# Editing a nanobody against the sulfurtransferase TusD

The surface of TusD covered by this nanobody combined a helical patch of leucine, alanine and methionine with neighbouring strands, a tyrosine and several arginines. TusD is a sulfurtransferase from Gammaproteobacteria.

Target sequence: MSSLSYCLLVTGPAYGTQQASSAYQFAQALVASDHKLHSVFFYREGVQNGNRLVAPASDEFDLVRAWQAMATQHQCNLFICVAAALRRGVADEQQANELNLSAANLADGFELSGLGSLAEAMMLCDRVVQF

Starting nanobody: QLQLVESGGGLVQAGGSLRLSCTASGSIIFMGWFRQGPGKEREFVASIDWDEGDTYYVDSVKGRFTISRDNAKNTLYLQMNSLKSEDTAVYYCAALGSGEGEDFQHWGKGTRVTVSS

Folding the sequences together gives this model.
Amino acid sequence: MSSLSYCLLVTGPAYGTQQASSAYQFAQALVASDHKLHSVFFYREGVQNGNRLVAPASDEFDLVRAWQAMATQHQCNLFICVAAALRRGVADEQQANELNLSAANLADGFELSGLGSLAEAMMLCDRVVQF
Amino acid sequence: QLQLVESGGGLVQAGGSLRLSCTASGSIIFMGWFRQGPGKEREFVASIDWDEGDTYYVDSVKGRFTISRDNAKNTLYLQMNSLKSEDTAVYYCAALGSGEGEDFQHWGKGTRVTVSS
């Protein structure tokens, strides 16, 4: 069976909807198969998946840390739309310094990126699946 | 089913201008222009977020090309100014549609742009 490469487009936050948890479960299934997870692109409300200040309740799955672990274990890219992130209060150290924000909160393993990374995924991946 | 129809390609002399259009027949969250020159791989040119309007350009076209959209007409534009021979390519419109399911990416058939010296 031929291996396919995937990009997952995640538009929902880590909690409050099933979009991001469904994407994570799909990603786990991909990496357990012969298929390749090239990248996950977080957009709109999905940028909150990269907010390290998100603290789940004691009985909730820690999705932000789960994404970090997946990226490290399977060397997939976790891209966050920079414009959407800044608009929603998610920033890395560079953006926090340039904008004089009091702190940065981007979780390790995530990268702020422009729409170019999504465009690249459209050229390189066999599938782009939206959640 | 999302469909994309490009127009506006043609022959133009170096230094000239062209405007490409792409009309989509469905709901869109992201659109962009890509191109493939003779003997080259397809490359990204410019993109736009459909709702929030954020744009991104490859460095080689910054300051010369402008991407824009008309949400009411569901139409993407690319204004190409100060054209160079290296801009000669087939230009493709591409989109990510909204909805659930497998594979939301869609590509147009392309429109040819030839820049003569």

Every structure and every effect on binding described here was computed, not measured. Each variant was made from the best design so far, called the parent. Residues are numbered sequentially along each chain, without an antibody numbering scheme, and all edits were in the binder.

## Asp49Gly + Ser98Asn

Asp49 lay against target Tyr43 and hydrogen-bonded to it, while Ser98 only grazed target Gln130. Together, the edits were predicted to be harmless, and the parent stayed.

Gly49 gave up the bond, but Asn98 formed new ones to target Arg44 and Gln130, possibly compensating. A backbone hydrogen bond between binder Phe104 and target Val128 also disappeared, at no net cost.

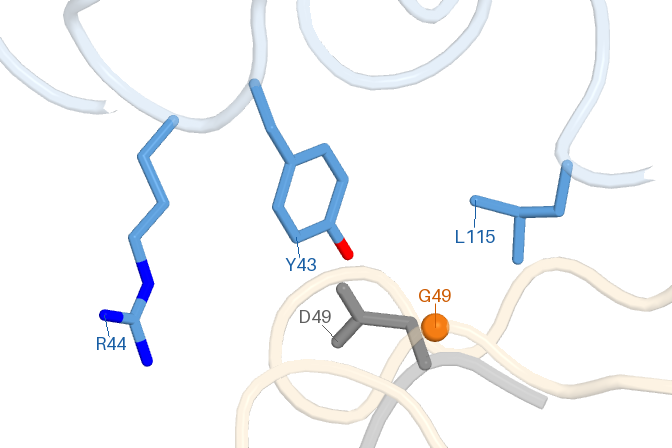
Asp49Gly, with the old side chain in gray, the new residue in orange, and target Tyr43, Arg44 and Leu115 in blue. In every panel, a dashed line is a polar contact in that particular model; some don't hold up in repeat predictions, and the text doesn't count them.

## Leu96Trp

Leu96 nestled among target Leu118, Met122 and Val128. With tryptophan there, the nanobody was predicted to bind more weakly.

Trp96 kept only Met122 of the three, and binder Asp103 and Phe104 lost contacts too. The double ring was probably too bulky for this spot.

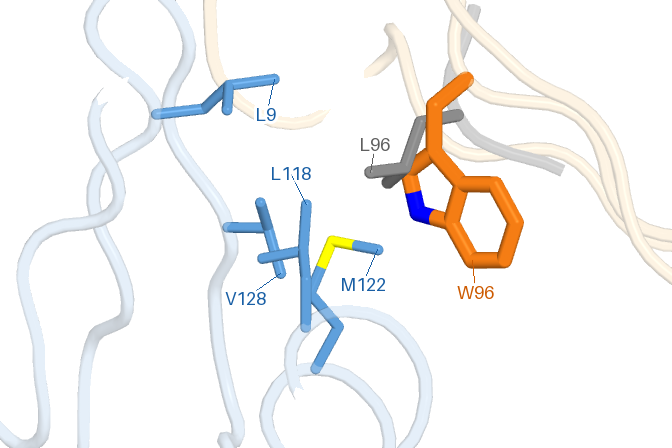
Leu96Trp beside target Leu9, Leu118, Met122 and Val128.

## Ile29Leu + Asp49Met + Asp51Pro + Tyr56Thr

On the target, Ile29 touched Arg44, Asp49 bonded to Tyr43, Asp51 formed a salt bridge with Arg44, and Tyr56 covered Leu115 and Gly116. The variant underperformed in silico.

Met49 found hydrophobic contacts, but Leu29 shifted to target Gln130, Pro51 lost the salt bridge and Thr56 no longer reached Gly116. No single edit could be blamed.

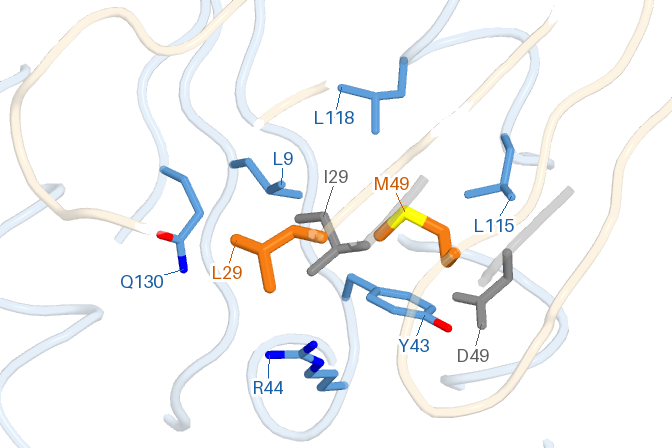
Ile29Leu + Asp49Met near target Tyr43, Arg44, Leu115 and Gln130.

## Asp49Ile + Tyr56Ile + Leu96His + Asp103Tyr

The original residues spanned the target site: Asp49 at Tyr43, Tyr56 at Leu115, Leu96 around Leu118 and Asp103 at Arg127. Replacing all four was predicted to impair binding severely.

The variant could not be placed reliably, so contacts offered no explanation. Putting a polar histidine among hydrophobic side chains may have contributed.

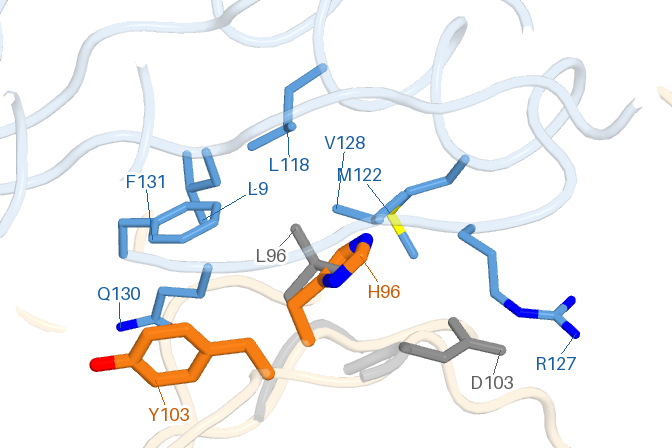
Leu96His + Asp103Tyr, overlaid on the parent's pose, with target Leu118, Met122, Arg127 and Val128.

## Phe30Pro + Ser47Thr + Asp51Glu + Asp54Ile

Phe30 rested on target Leu115, Leu118, Ala119 and Met122, and Ser47 brushed Leu115. Asp51 and Asp54 paired with target Arg44 and Arg87, respectively. This combination was predicted to be harmful.

No dependable binding geometry emerged. Trading a broad aromatic ring for proline was one plausible cause among the four edits.

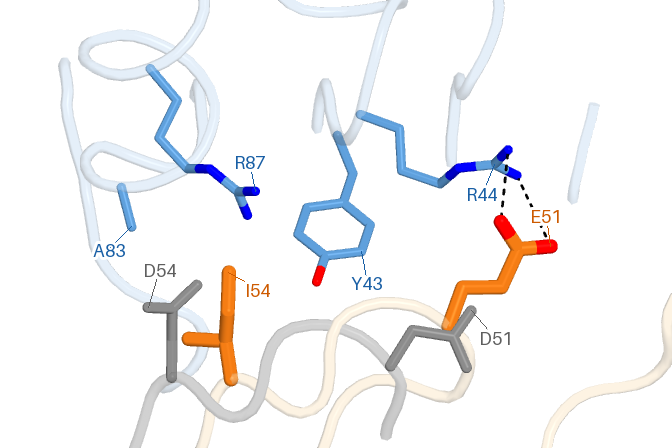
Asp51Glu + Asp54Ile with target Tyr43, Arg44, Ala83 and Arg87.

## Asp54Leu

Asp54 formed a salt bridge with target Arg87. Changing it alone to leucine was predicted to impair binding.

Leu54 leaned on target Ala83 instead. In this parent, at least, a small hydrophobic contact apparently did not make up for the charge pair.

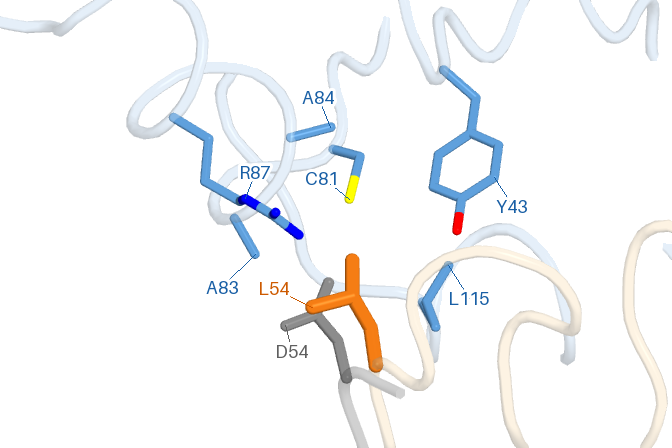
Asp54Leu near target Tyr43, Ala83, Ala84 and Arg87.

## Phe30Leu + Asp49Glu

Phe30 stretched along the target helix from Leu115 to Met122, and Asp49 bonded to target Tyr43. The pair of edits underperformed the parent in silico.

Glu49 kept that bond and added a salt bridge to target Arg44, whereas Leu30 lost target Ala119 and Met122. Reduced coverage of the helix seemed the likelier cause, though neither edit was tested alone.

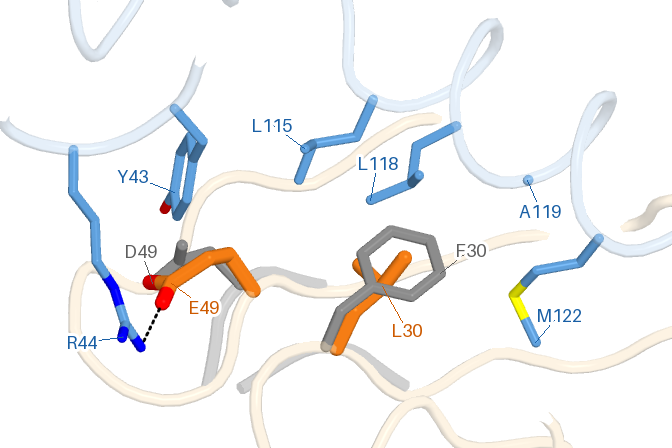
Phe30Leu + Asp49Glu with target Tyr43, Arg44, Leu115, Leu118, Ala119 and Met122.

## Phe30Leu + Leu96Trp

Phe30 and Leu96 shared two target partners, Leu118 and Met122. The variant was predicted to bind more weakly.

Its position on TusD was uncertain. Trp96 had already been unfavourable alone, and a smaller residue at position 30 evidently did not rescue it.

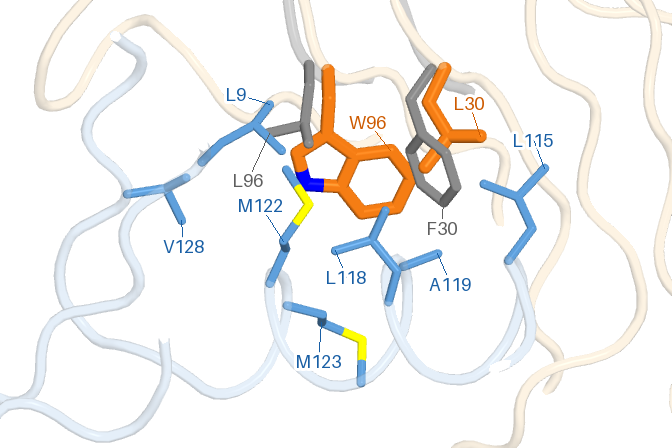
Phe30Leu + Leu96Trp among target Leu115, Leu118, Met122 and Val128.

## Asp54Gln + Tyr56Lys

Asp54 paired with target Arg87, and Tyr56 lay over target Leu115 and Gly116. In silico, this variant underperformed by a wide margin.

There was no trustworthy pose to inspect. Removing an acid and adding a lysine near an arginine could have been costly, as could losing the tyrosine ring.

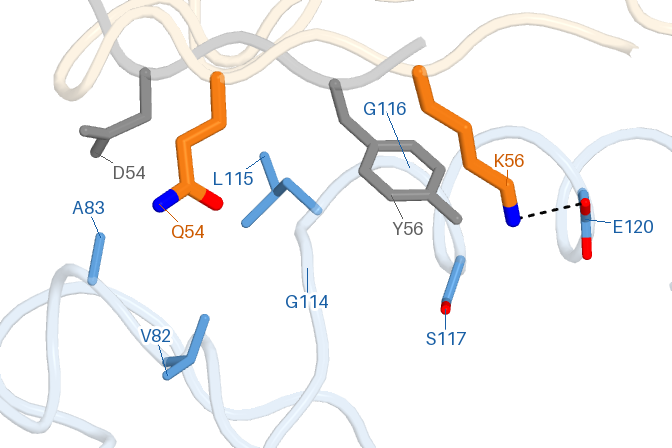
Asp54Gln + Tyr56Lys near target Ala83, Leu115, Gly116 and Glu120.

## Asp51Tyr + Asp103Thr

Asp51 made a salt bridge with target Arg44, and Asp103 touched target Arg127. Predicted binding was essentially unchanged, so the starting design remained the parent.

Tyr51 still lay against Arg44, while Thr103 made only glancing contacts. Binder Gln105 gained hydrogen bonds to the backbone of target Cys125 and Val128, perhaps offsetting contacts lost by binder Ile29 and Phe104.

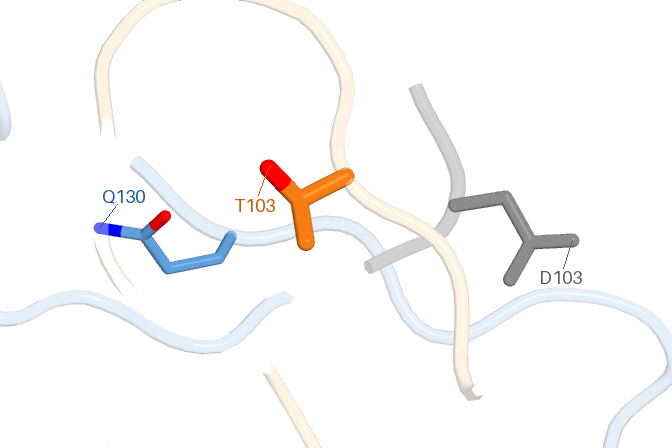
Asp103Thr beside target Gln130, with the parent overlaid on the variant's pose.

## Ile29Phe + Leu96Ile + Asp103Ser + Gln105Leu

On the target, Ile29 touched only Arg44, Leu96 met Leu118, Met122 and Val128, Asp103 met Arg127, and Gln105 met Val128. The variant was predicted to bind more tightly and became the parent.

Phe29 reached five target residues: Leu9, Thr11, Tyr43, Arg44 and Gln130. Ile96 added target Leu9, Leu105 added Met122, and Ser103 hydrogen-bonded to the Val128 backbone. Binder Glu102 also gained a salt bridge with target Arg127. Broader hydrophobic packing probably helped, but the credit belonged to the edits as a group.

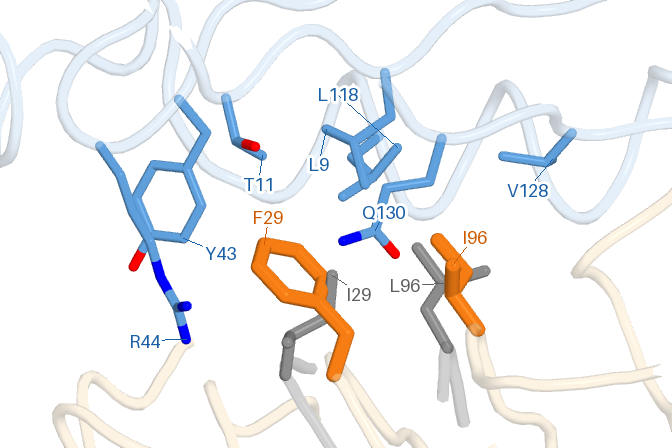
Ile29Phe + Leu96Ile with target Leu9, Thr11, Tyr43, Arg44, Leu118, Val128 and Gln130.

## Met31Ala

Met31 had no lasting contact with TusD. Shortening it to alanine was predicted to improve binding, and the edit was carried forward.

Ala31 made no steady contact either, so the interface did not explain the gain. The smaller side chain may have let the neighbouring binder residues Phe29 and Phe30 settle differently.

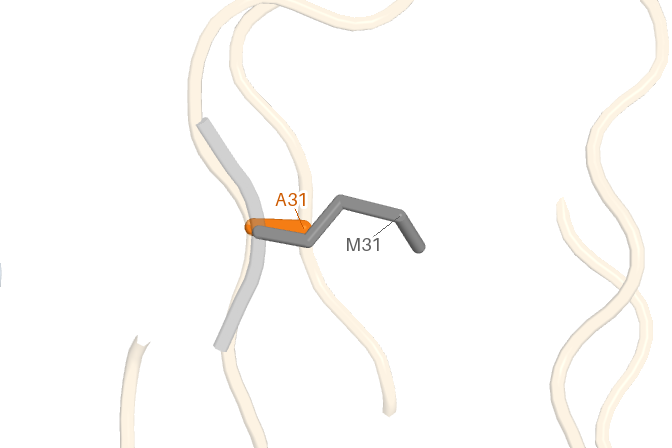
Met31Ala, with no target residue close enough to draw.

## Phe29Leu + Ala95Phe

Phe29 sat among target Leu9, Thr11, Tyr43, Arg44 and Gln130, while Ala95 hardly reached target Met122. These edits were predicted to be harmful.

Leu29 lost Thr11, and Phe95 gained no real contact despite its size. The salt bridge from binder Glu102 to target Arg127 also vanished. Leucine may have filled the site less well, or the added bulk at position 95 may have disturbed the nanobody.

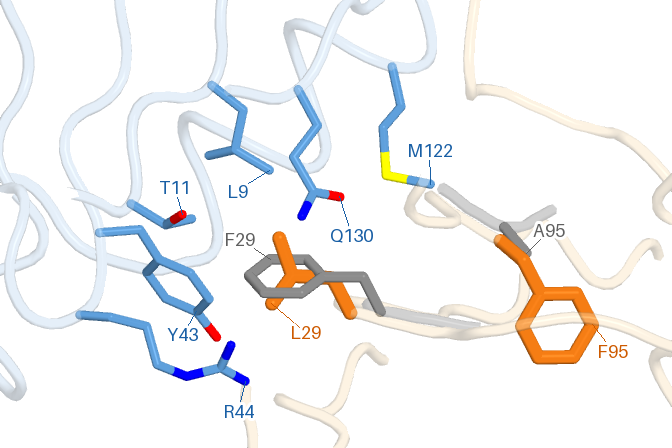
Phe29Leu + Ala95Phe with target Leu9, Thr11, Tyr43, Arg44, Met122 and Gln130.

## Asp49Gln

In this parent, Asp49 hydrogen-bonded to target Tyr43 and paired with target Arg44. Glutamine was predicted to be harmless but offered no gain, and it was not kept.

Gln49 still touched Tyr43 but made neither polar interaction. Binder Glu52 picked up a hydrogen bond to Tyr43, suggesting that nearby residues could cover for one another.

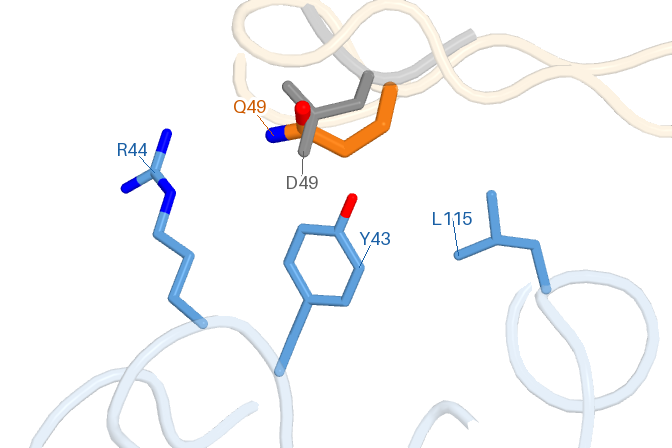
Asp49Gln beside target Tyr43, Arg44 and Leu115.

## Asp54Ile + Gly101Asp

Asp54 now bonded to target Tyr43 as well as pairing with Arg87, and Gly101 had no stable partner on TusD. The variant outperformed its parent in silico and replaced it.

Ile54 only skimmed those two residues, and Asp101 made no steady contact. Elsewhere, binder Ser103 gained a backbone-to-backbone hydrogen bond with target Gln130, binder Glu52 met target Arg44, and binder Ile96 left target Leu9, Leu118 and Met122. The benefit may have come from this rearrangement. Unlike in Asp54Leu, losing the salt bridge was affordable here, with a different parent and a second edit.

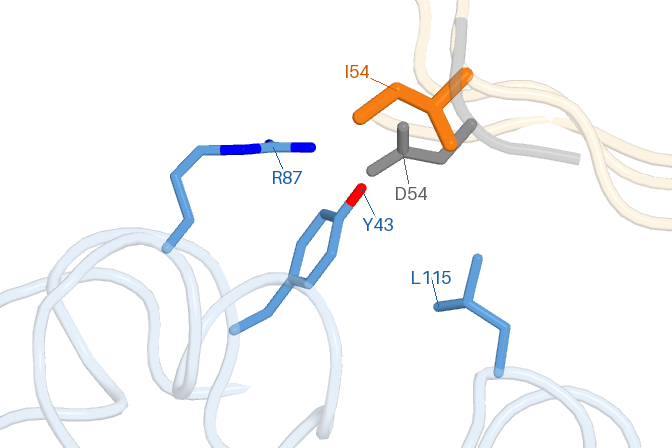
Asp54Ile near target Tyr43, Arg87 and Leu115.

## Phe29Tyr + Asp51Glu

Phe29 retained its five target partners, while Asp51 by now scarcely met target Arg44. The two edits were predicted to impair binding.

Both new residues engaged Arg44, Tyr29 through a hydrogen bond and Glu51 through a salt bridge, but the ring lost target Gln130. Accommodating the hydroxyl may have cost more than the new polar bonds returned.

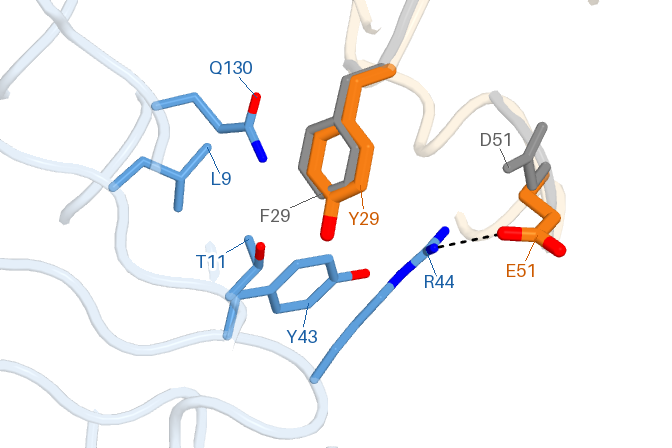
Phe29Tyr + Asp51Glu with target Leu9, Thr11, Tyr43, Arg44 and Gln130.

## Phe29Val + Ser103Tyr

Phe29 occupied the site around target Leu9 and Tyr43, and Ser103 bonded to the backbone of target Gln130. This variant was predicted to bind far more weakly.

No reliable complex was obtained. Valine was possibly too short to replace the ring, and tyrosine may have crowded Gln130.

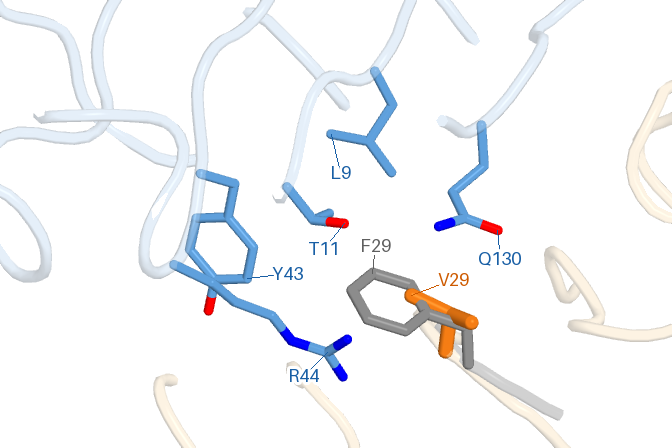
Phe29Val among target Leu9, Thr11, Tyr43, Arg44 and Gln130.

## Phe29Ile + Ile96Leu + Ser103Pro + Leu105Gln

Phe29, Ile96 and Ser103 all touched target Gln130, while Leu105 lay on target Met122 and Val128. The variant, which restored three starting residues, underperformed badly in silico.

Ile29 reached only target Arg44 and Gln130. Leu96 regained its original contacts, Pro103 kept the backbone bond, and Gln105 left Met122 while hydrogen-bonding to the target backbone. Lost hydrophobic packing at positions 29 and 105 was a plausible cause.

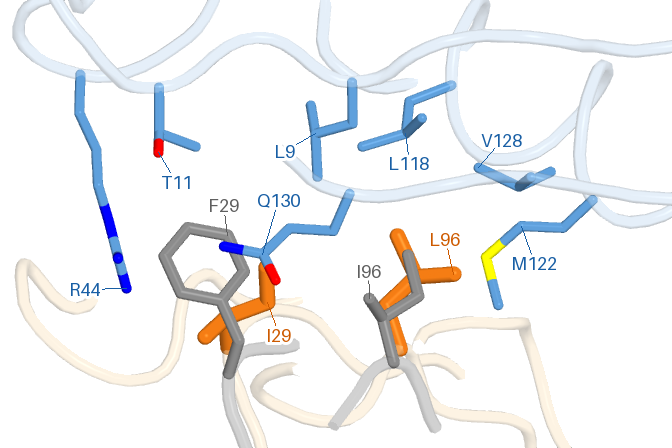
Phe29Ile + Ile96Leu near target Leu9, Arg44, Leu118, Met122, Val128 and Gln130.

## The best design and what TusD wants from a binder

The best design carried Ile29Phe + Met31Ala + Asp54Ile + Leu96Ile + Gly101Asp + Asp103Ser + Gln105Leu. It was predicted to bind far more tightly than the start, with a confidently modelled interface.

Final sequence: QLQLVESGGGLVQAGGSLRLSCTASGSIFFAGWFRQGPGKEREFVASIDWDEGITYYVDSVKGRFTISRDNAKNTLYLQMNSLKSEDTAVYYCAAIGSGEDESFLHWGKGTRVTVSS

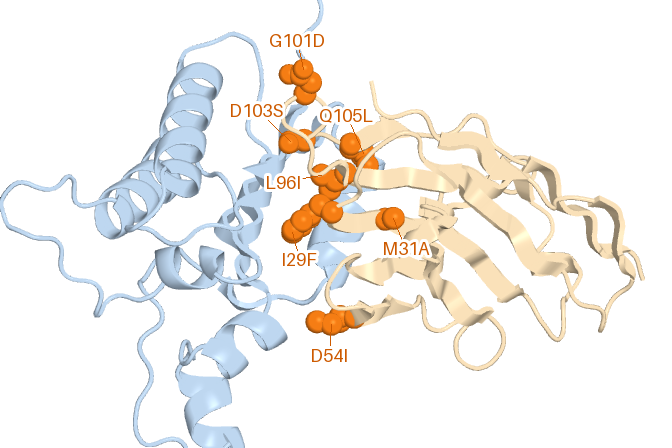
The final complex, with TusD in pale blue, the nanobody in pale orange and side chains that differ from the start as orange spheres.

The predictions favoured broad hydrophobic coverage. Binder Phe29 spanned target Leu9, Thr11, Tyr43, Arg44 and Gln130, while binder Phe30, Phe34, Phe44 and Tyr56 lined the target helix from Leu115 to Met123. Every variant that replaced Phe29, Phe30 or Tyr56 fared worse, although each carried other edits too.

Along the target strand from Val128 to Gln130, the favoured arrangement had a small serine at binder position 103 and a hydrophobic leucine at 105, both making backbone hydrogen bonds, with Phe104 between them. Binder position 96 suited a medium aliphatic side chain, and position 31 preferred alanine to methionine despite making no steady contact.

Polar contacts were more negotiable: binder position 49 tolerated glutamine, and the value of an acid at 54 appeared to depend on context. The predictions argued against tryptophan at 96, against shrinking the aromatic residues at 29, 30 and 56, and against giving up their packing for extra bonds to target Arg44.